A methionine just past a cysteine-bearing loop is the landmark of this site on the target, a NIF system FeS cluster assembly NifU C-terminal domain-containing protein. The rest of the site is mostly helical, mixing hydrophobic side chains with polar and charged ones.

Target sequence: MQDKVKENGAEQEKVKDVLDKVRPYLVRDGGNVELIGVEGGTVKVKLVGACAGCPMSKLTLKNGIERILKQEIPEVKEVVAV

Starting antibody Fv: VH: EVQLQESGPSLVKPSQTLSLTCSVTGDSMRSLIYSWIRKFPGNKLEYMGYIDFLGLTKYHPSLKSRISITRDTSKNQYYLQLNSVTTEDTATYYCASLERLVWGAGTTVTVSS VL: DIVLTQSPATLSVTPGDSVSLSCRASQSVSNYLHWYQQKSHESPRLLIKYATQSVSGIPSRFSGSGSGTDFTLSINSVETEDFGMYFCQQLMTELVTFGGGTKLEIK

Predicted complex (target, then binder):
């Protein structure tokens, strides 16, 4: 598993900013998302609380976050939920 | 605790659009994914699709050309539209939060001339 | 899609009998499988979550076992209120699937 990406801080900061924009919606509904790392276009996140249920829920929410990140940050190729 | 209640017409004519509303009460902001499921005569269940907290949807492939799931978060309501219905769409329709293990009471829709 | 095959389709028993209902998945769903009871004109009632976990308010005569692809719902000493439909549901995929159901009926 890739835990940390040797990337510039600007890419990781862009990812963090986008996650911060969606976080209020997650927190309102009992969930949260933590940024674990960014490596070569792969963004690793941890879904917590209400987001951390069964694989169906994790996969669904991960795919939603992935779509938003790809829209905002063209360098993002995939999101992985741990 | 979140509560879900379906509403809409009980009878729809073939070729028309079936429109249903799911009203969410209680701790309604505690669910990130809302699903629509239907039970046919003969007791078969079909997962129709979902809408998530971002408004993104995914639909069962057999319904993809006819189904739309939308929402109005200011009203705590989620909507199902199913276009071009036939008698084979006669079913009991449920909204559900499967992550919370909560189902609505269901509403029976008959498609008939 | 993950296909869930339930057997038997119909199970006829006398109250007091003990029974087992089968659900087989076309590929592994680990322990992400739920069992529901559904009586006529009612919403599905959750009986067992995550293959084996009890649910508050459900009589202890209901139990679940299995993992991966083969799952069993057991009812020890069936009571008259237990007759109805039983479904399994997987939660591995974004588009969940249900088994075809087992009808539990009085002999």

Every structure and outcome here is computed, and none has been checked by experiment. Numbering runs sequentially along each chain rather than by an antibody scheme, and binder residues are marked VH or VL.

At the start, that methionine, target M56, touches VH L98, VL L91 and VL V96, while CDR-H1 and CDR-H2 cover the helices around target L26, T60 and L61. Each variant is made from, and compared with, the incumbent, the best design so far.

## Variant 1: VH 29 and 99

VH M29→S/E99→K is predicted to be tolerated, with no real change. In CDR-H1, serine gives up the methionine's contact with target D29. In CDR-H3, the glutamate only grazed target S57, whereas lysine hydrogen-bonds to the backbone of target A50. VH R100 also loses its hydrogen bond to the target D29 backbone. Gains and losses may cancel, and the starting design stays.

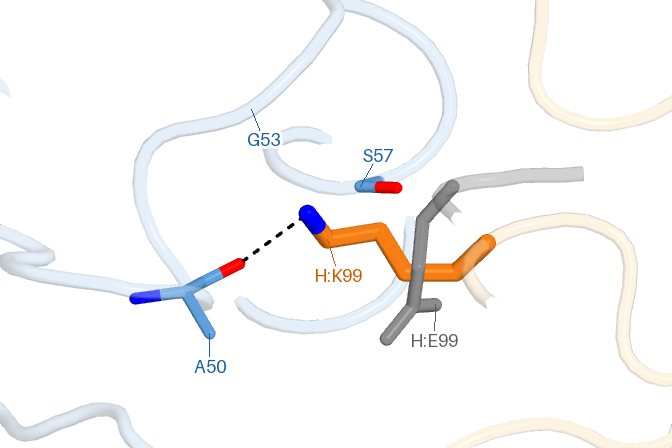
VH E99→K near target A50, G53 and S57, with the old side chain gray, the new one orange and target residues blue. Each close-up shows one of several predicted models, with close polar atoms joined by dashes; only those that persist from model to model count as bonds in the text.

## Variant 2: VH 32 and 98

VH L32→G/L98→I comes out far behind in the prediction, and the complex cannot be modelled reliably. In the incumbent, VH L32 of CDR-H1 rests against target L26, D29 and L61, and VH L98 of CDR-H3 against target M56. Glycine removes a hydrophobic side chain and isoleucine reshapes another, so either could be responsible.

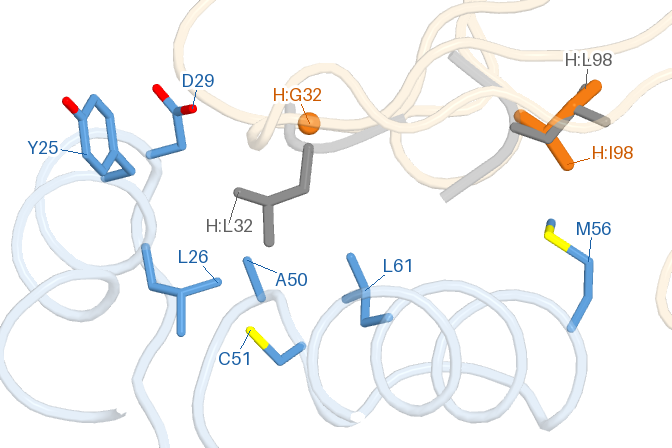
VH L32→G/L98→I laid onto the earlier pose, with target L26, D29, M56 and L61.

## Variant 3: VH 32 and VL 91

VH L32→F/VL L91→I is a large predicted loss, again without a dependable pose. VL L91 of CDR-L3 normally touches target C54 and M56 and bonds to the latter backbone to backbone. Both replacements stay hydrophobic, which suggests a problem of shape: the ring may be too bulky, or isoleucine's branching may disturb the backbone pairing.

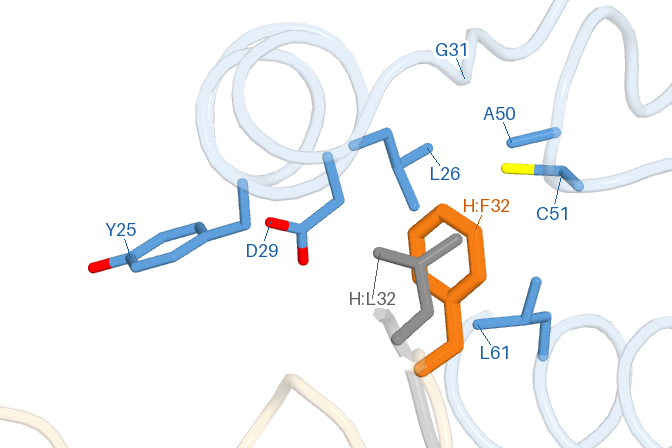
VH L32→F among target Y25, L26, D29 and L61.

## Variant 4: VH 52

VH D52→L is predicted to bind more tightly and becomes the incumbent. This CDR-H2 aspartate only brushed target T60 and G64, while leucine sits against T60. VH F53 gains target G64 and I65, and VH L32 gains target Y25, although some contacts lapse, including VH I33 with target L61. Leucine probably suits this uncharged patch because it is easier to bury than a carboxylate.

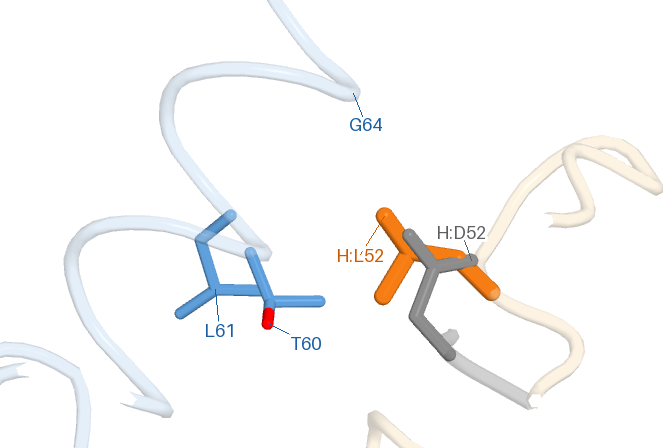
VH D52→L beside target T60, L61 and G64.

## Variant 5: VH 101 and VL 93

VH L101→G/VL T93→S comes out behind in the prediction. Direct contacts do not explain it: before and after, VH 101 has no lasting contact and VL 93 only skims target M56. Glycine may loosen CDR-H3 and act indirectly, since VH L32 loses target Y25 and VH L56 loses target R67.

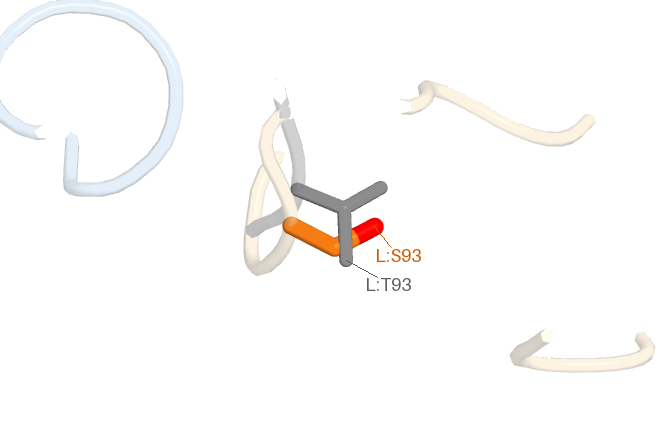
VL T93→S, with no target residue close enough to draw.

## Variant 6: VH 53 and 56

VH F53→Y/L56→G is predicted to be severely damaging, leaving no credible docking. In the incumbent's CDR-H2, VH F53 nestles among target V22, Y25, L26, L61, G64 and I65, and VH L56 covers target G64, R67 and I68. Burying a hydroxyl in that greasy pocket could be costly, as could removing the leucine, but the two effects are not separated.

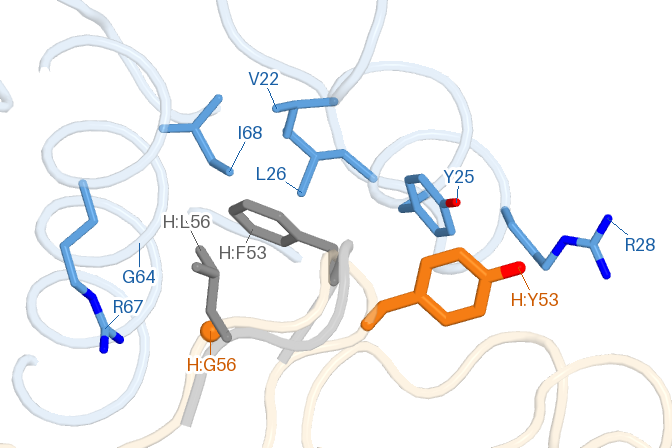
VH F53→Y/L56→G laid onto the earlier pose, with target V22, Y25, L26, G64, R67 and I68.

## Variant 7: VH 100 and VL 32

With VH R100→Q/VL Y32→S the prediction is about level, and the incumbent stays. Glutamine drops the arginine's salt bridge to target D29, and the CDR-L1 serine keeps target P55 but no longer reaches C54. Other residues may compensate, as VH R30 now pairs with target D29 and VH L32 picks up target A50 and C51.

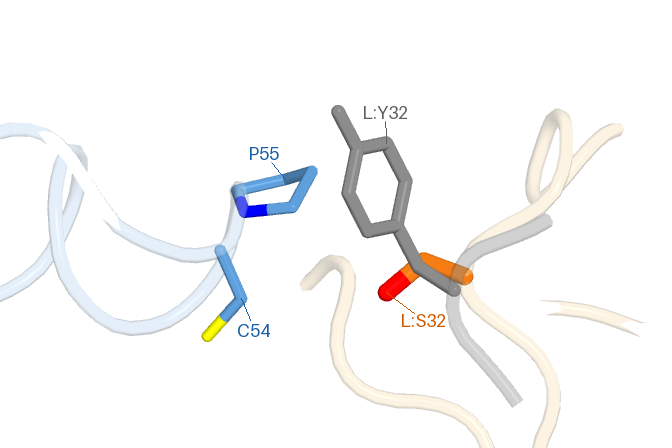
VL Y32→S next to target C54 and P55.

## Variant 8: VL 93 and 94

VL T93→S/E94→L brings a large predicted loss, with no trustworthy pose. VL T93 hardly meets the target, whereas VL E94 lies along target L59, T60 and N63 and hydrogen-bonds to N63. Leucine's side chain cannot make that bond, so it is the likelier cause, though the serine also appeared in variant 5.

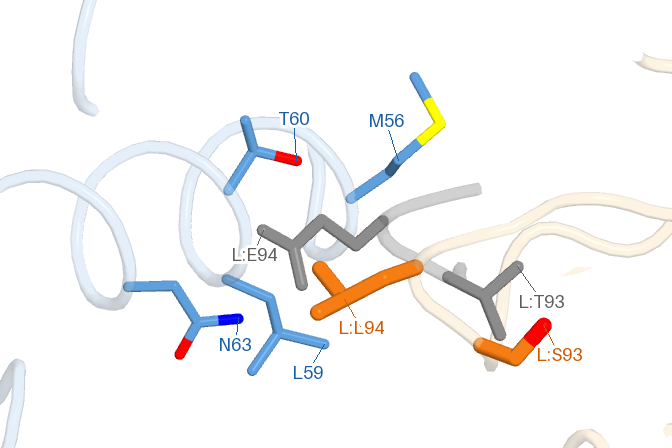
VL T93→S/E94→L with target M56, L59, T60 and N63.

## Variant 9: VH 54

VH L54→N is predicted to bind more weakly. The CDR-H2 leucine touched target Y25 and I68. Asparagine keeps the latter and adds a hydrogen bond to the target G64 backbone, but neighbouring VH F53 loses target L26 and G64 while gaining I68. The new bond apparently does not repay the disturbed hydrophobic packing.

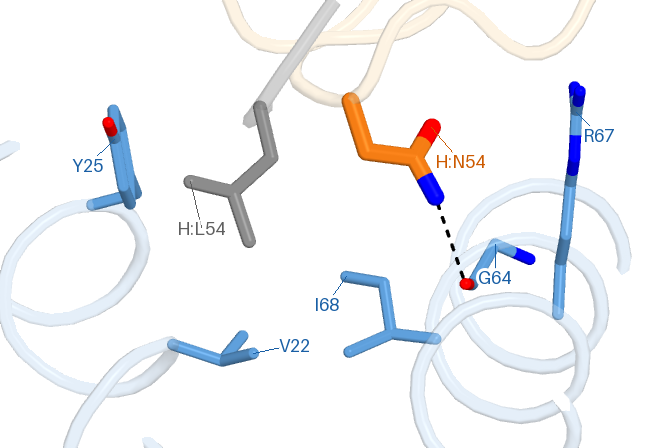
VH L54→N near target Y25, G64 and I68.

## Variant 10: VH 99 and VL 31

VH E99→K/VL N31→I is a predicted gain, and both replacements carry forward. The glutamate sat close to the like-charged target D29. Lysine makes a salt bridge there and also hydrogen-bonds to the target A50 backbone. VL 31 has no stable contact either way, so the charge reversal is the plausible source. It is not isolated, however, and it brought no net gain in variant 1, with a different partner and background.

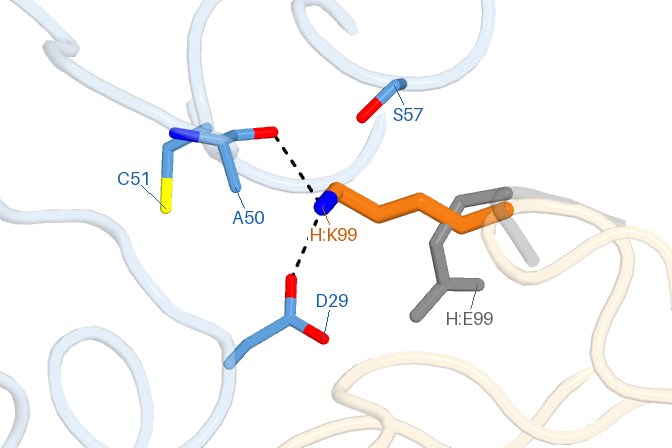
VH E99→K with target D29, A50, C51 and S57.

## Variant 11: VH 29 and 55

VH M29→S/G55→D comes out ahead in the prediction and is the new incumbent. VH 29 only grazes target R28 with either side chain, and VH 55 in CDR-H2 makes no persistent contact. The contacts leave this gain unexplained.

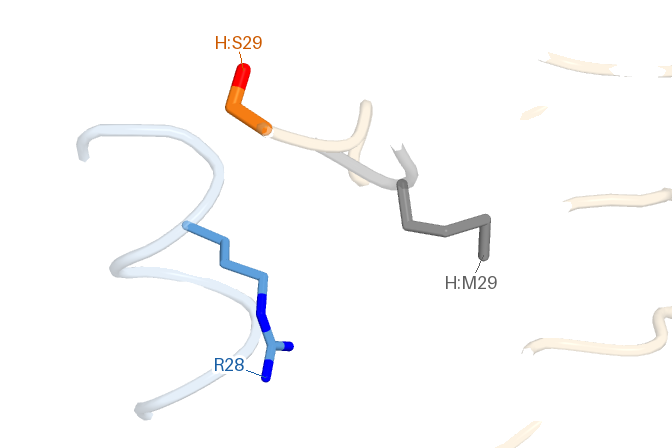
VH M29→S near target R28, with the old binder laid onto the new pose.

## Variant 12: VL 93 and 94

VL T93→I/E94→L falls far behind in the prediction. Isoleucine merely brushes target L59. Leucine still lies on target L59, T60 and N63, but the hydrogen bond to N63 is gone. Despite some new contacts elsewhere, VH Y50 and VH L52 both lose target T60. Together with variant 8, this suggests that packing alone is not enough at VL 94.

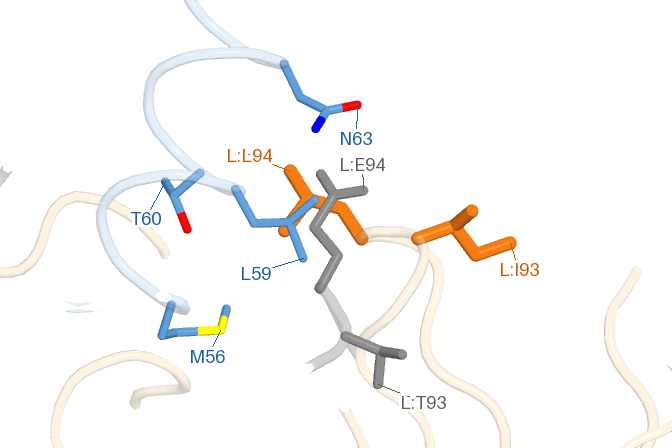
VL T93→I/E94→L beside target M56, L59, T60 and N63.

## Variant 13: VH 32 and 50

VH L32→D/Y50→T is predicted to be highly damaging. Aspartate trades the leucine's contacts with target Y25, L26, D29 and L61 for a salt bridge to target R28. The shorter CDR-H2 threonine loses target T60, and VL V96 comes away from target M56. An ion pair seems poor compensation for so much packing.

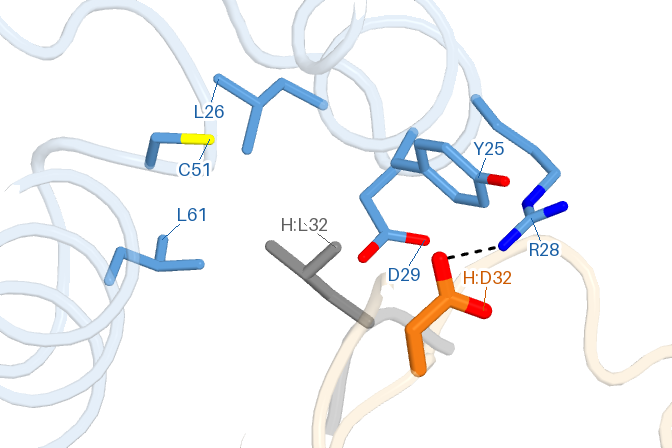
VH L32→D among target Y25, L26, R28, D29 and L61.

## Variant 14: VH 53

VH F53→L gives a predicted loss. Leucine retains target V22 and Y25 but gives up L26, G64 and I65. The larger phenyl ring is probably needed to span both sides of this pocket.

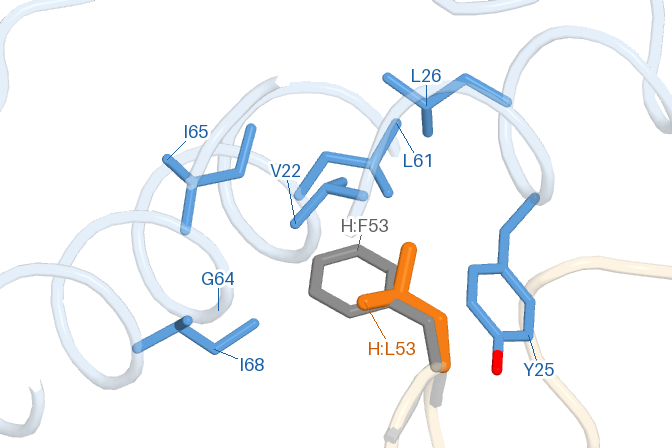
VH F53→L with target V22, Y25, L26, G64 and I65.

## Variant 15: VH 52 and VL 94

VH L52→Y/VL E94→R is predicted to bind much more weakly. Tyrosine keeps the contact with target T60. Arginine covers the same residues as the glutamate but lacks its hydrogen bond to target N63. VH T57 also loses a backbone hydrogen bond to target R67, while VH Y50 gains a hydrogen bond to target T60. VL 94 is again suspect, though tyrosine's bulk may contribute.

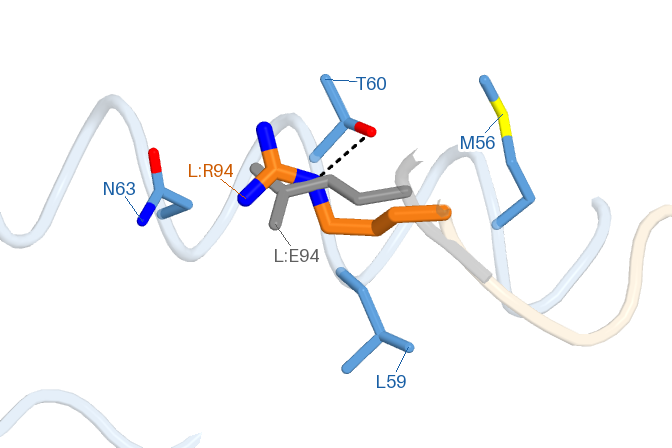
VL E94→R near target M56, L59, T60 and N63.

## Variant 16: VL 91 and 92

For VL L91→D/M92→D, the predicted loss is large. VL 91 gives up its packing on target C54 and M56 and its backbone bond to M56. VL 92 leaves target P55 for a salt bridge and backbone hydrogen bond with target K58. The binder shifts, taking VH I33 and VH Y50 off target T60. Adjacent carboxylates probably suit this nonpolar patch badly.

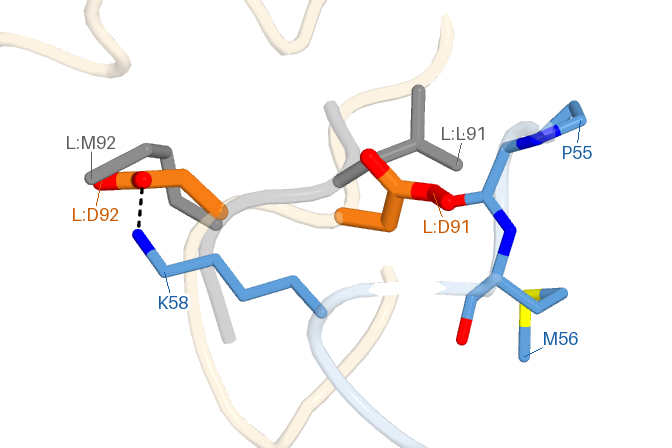
VL L91→D/M92→D with target P55, M56 and K58, the old binder laid onto the new pose.

## The resulting design

The overall best is variant 11, which comes out far ahead of the start in the prediction and has a confidently modelled interface. It carries VH M29→S/D52→L/G55→D/E99→K and VL N31→I.

Final sequence: VH: EVQLQESGPSLVKPSQTLSLTCSVTGDSSRSLIYSWIRKFPGNKLEYMGYILFLDLTKYHPSLKSRISITRDTSKNQYYLQLNSVTTEDTATYYCASLKRLVWGAGTTVTVSS VL: DIVLTQSPATLSVTPGDSVSLSCRASQSVSIYLHWYQQKSHESPRLLIKYATQSVSGIPSRFSGSGSGTDFTLSINSVETEDFGMYFCQQLMTELVTFGGGTKLEIK

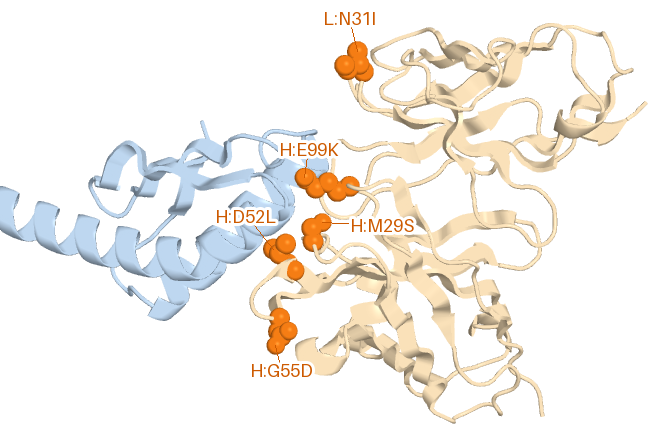
The whole final complex, with the target pale blue, the binder pale orange and side chains that differ from the start as orange spheres.

## What this target wants

The predictions favor hydrophobic side chains against the helices. Single replacements support leucine at VH 52 on target T60, phenylalanine at VH 53 between target Y25 and I65, and leucine at VH 54 by target I68. Paired replacements suggest, less directly, keeping VH L32 and VH L56, and keeping VL L91 and VL M92 over target C54, P55 and M56.

Among polar residues, they favor glutamate at VL 94, hydrogen-bonded to target N63, and positive charge facing target D29, supplied by VH K99 and VH R100. VH R100 and VL Y32 appear more open to change.

They argue against shrinking or reshaping the central hydrophobic residues, giving up the bond to target N63, or exchanging nonpolar packing for a new salt bridge or hydrogen bond.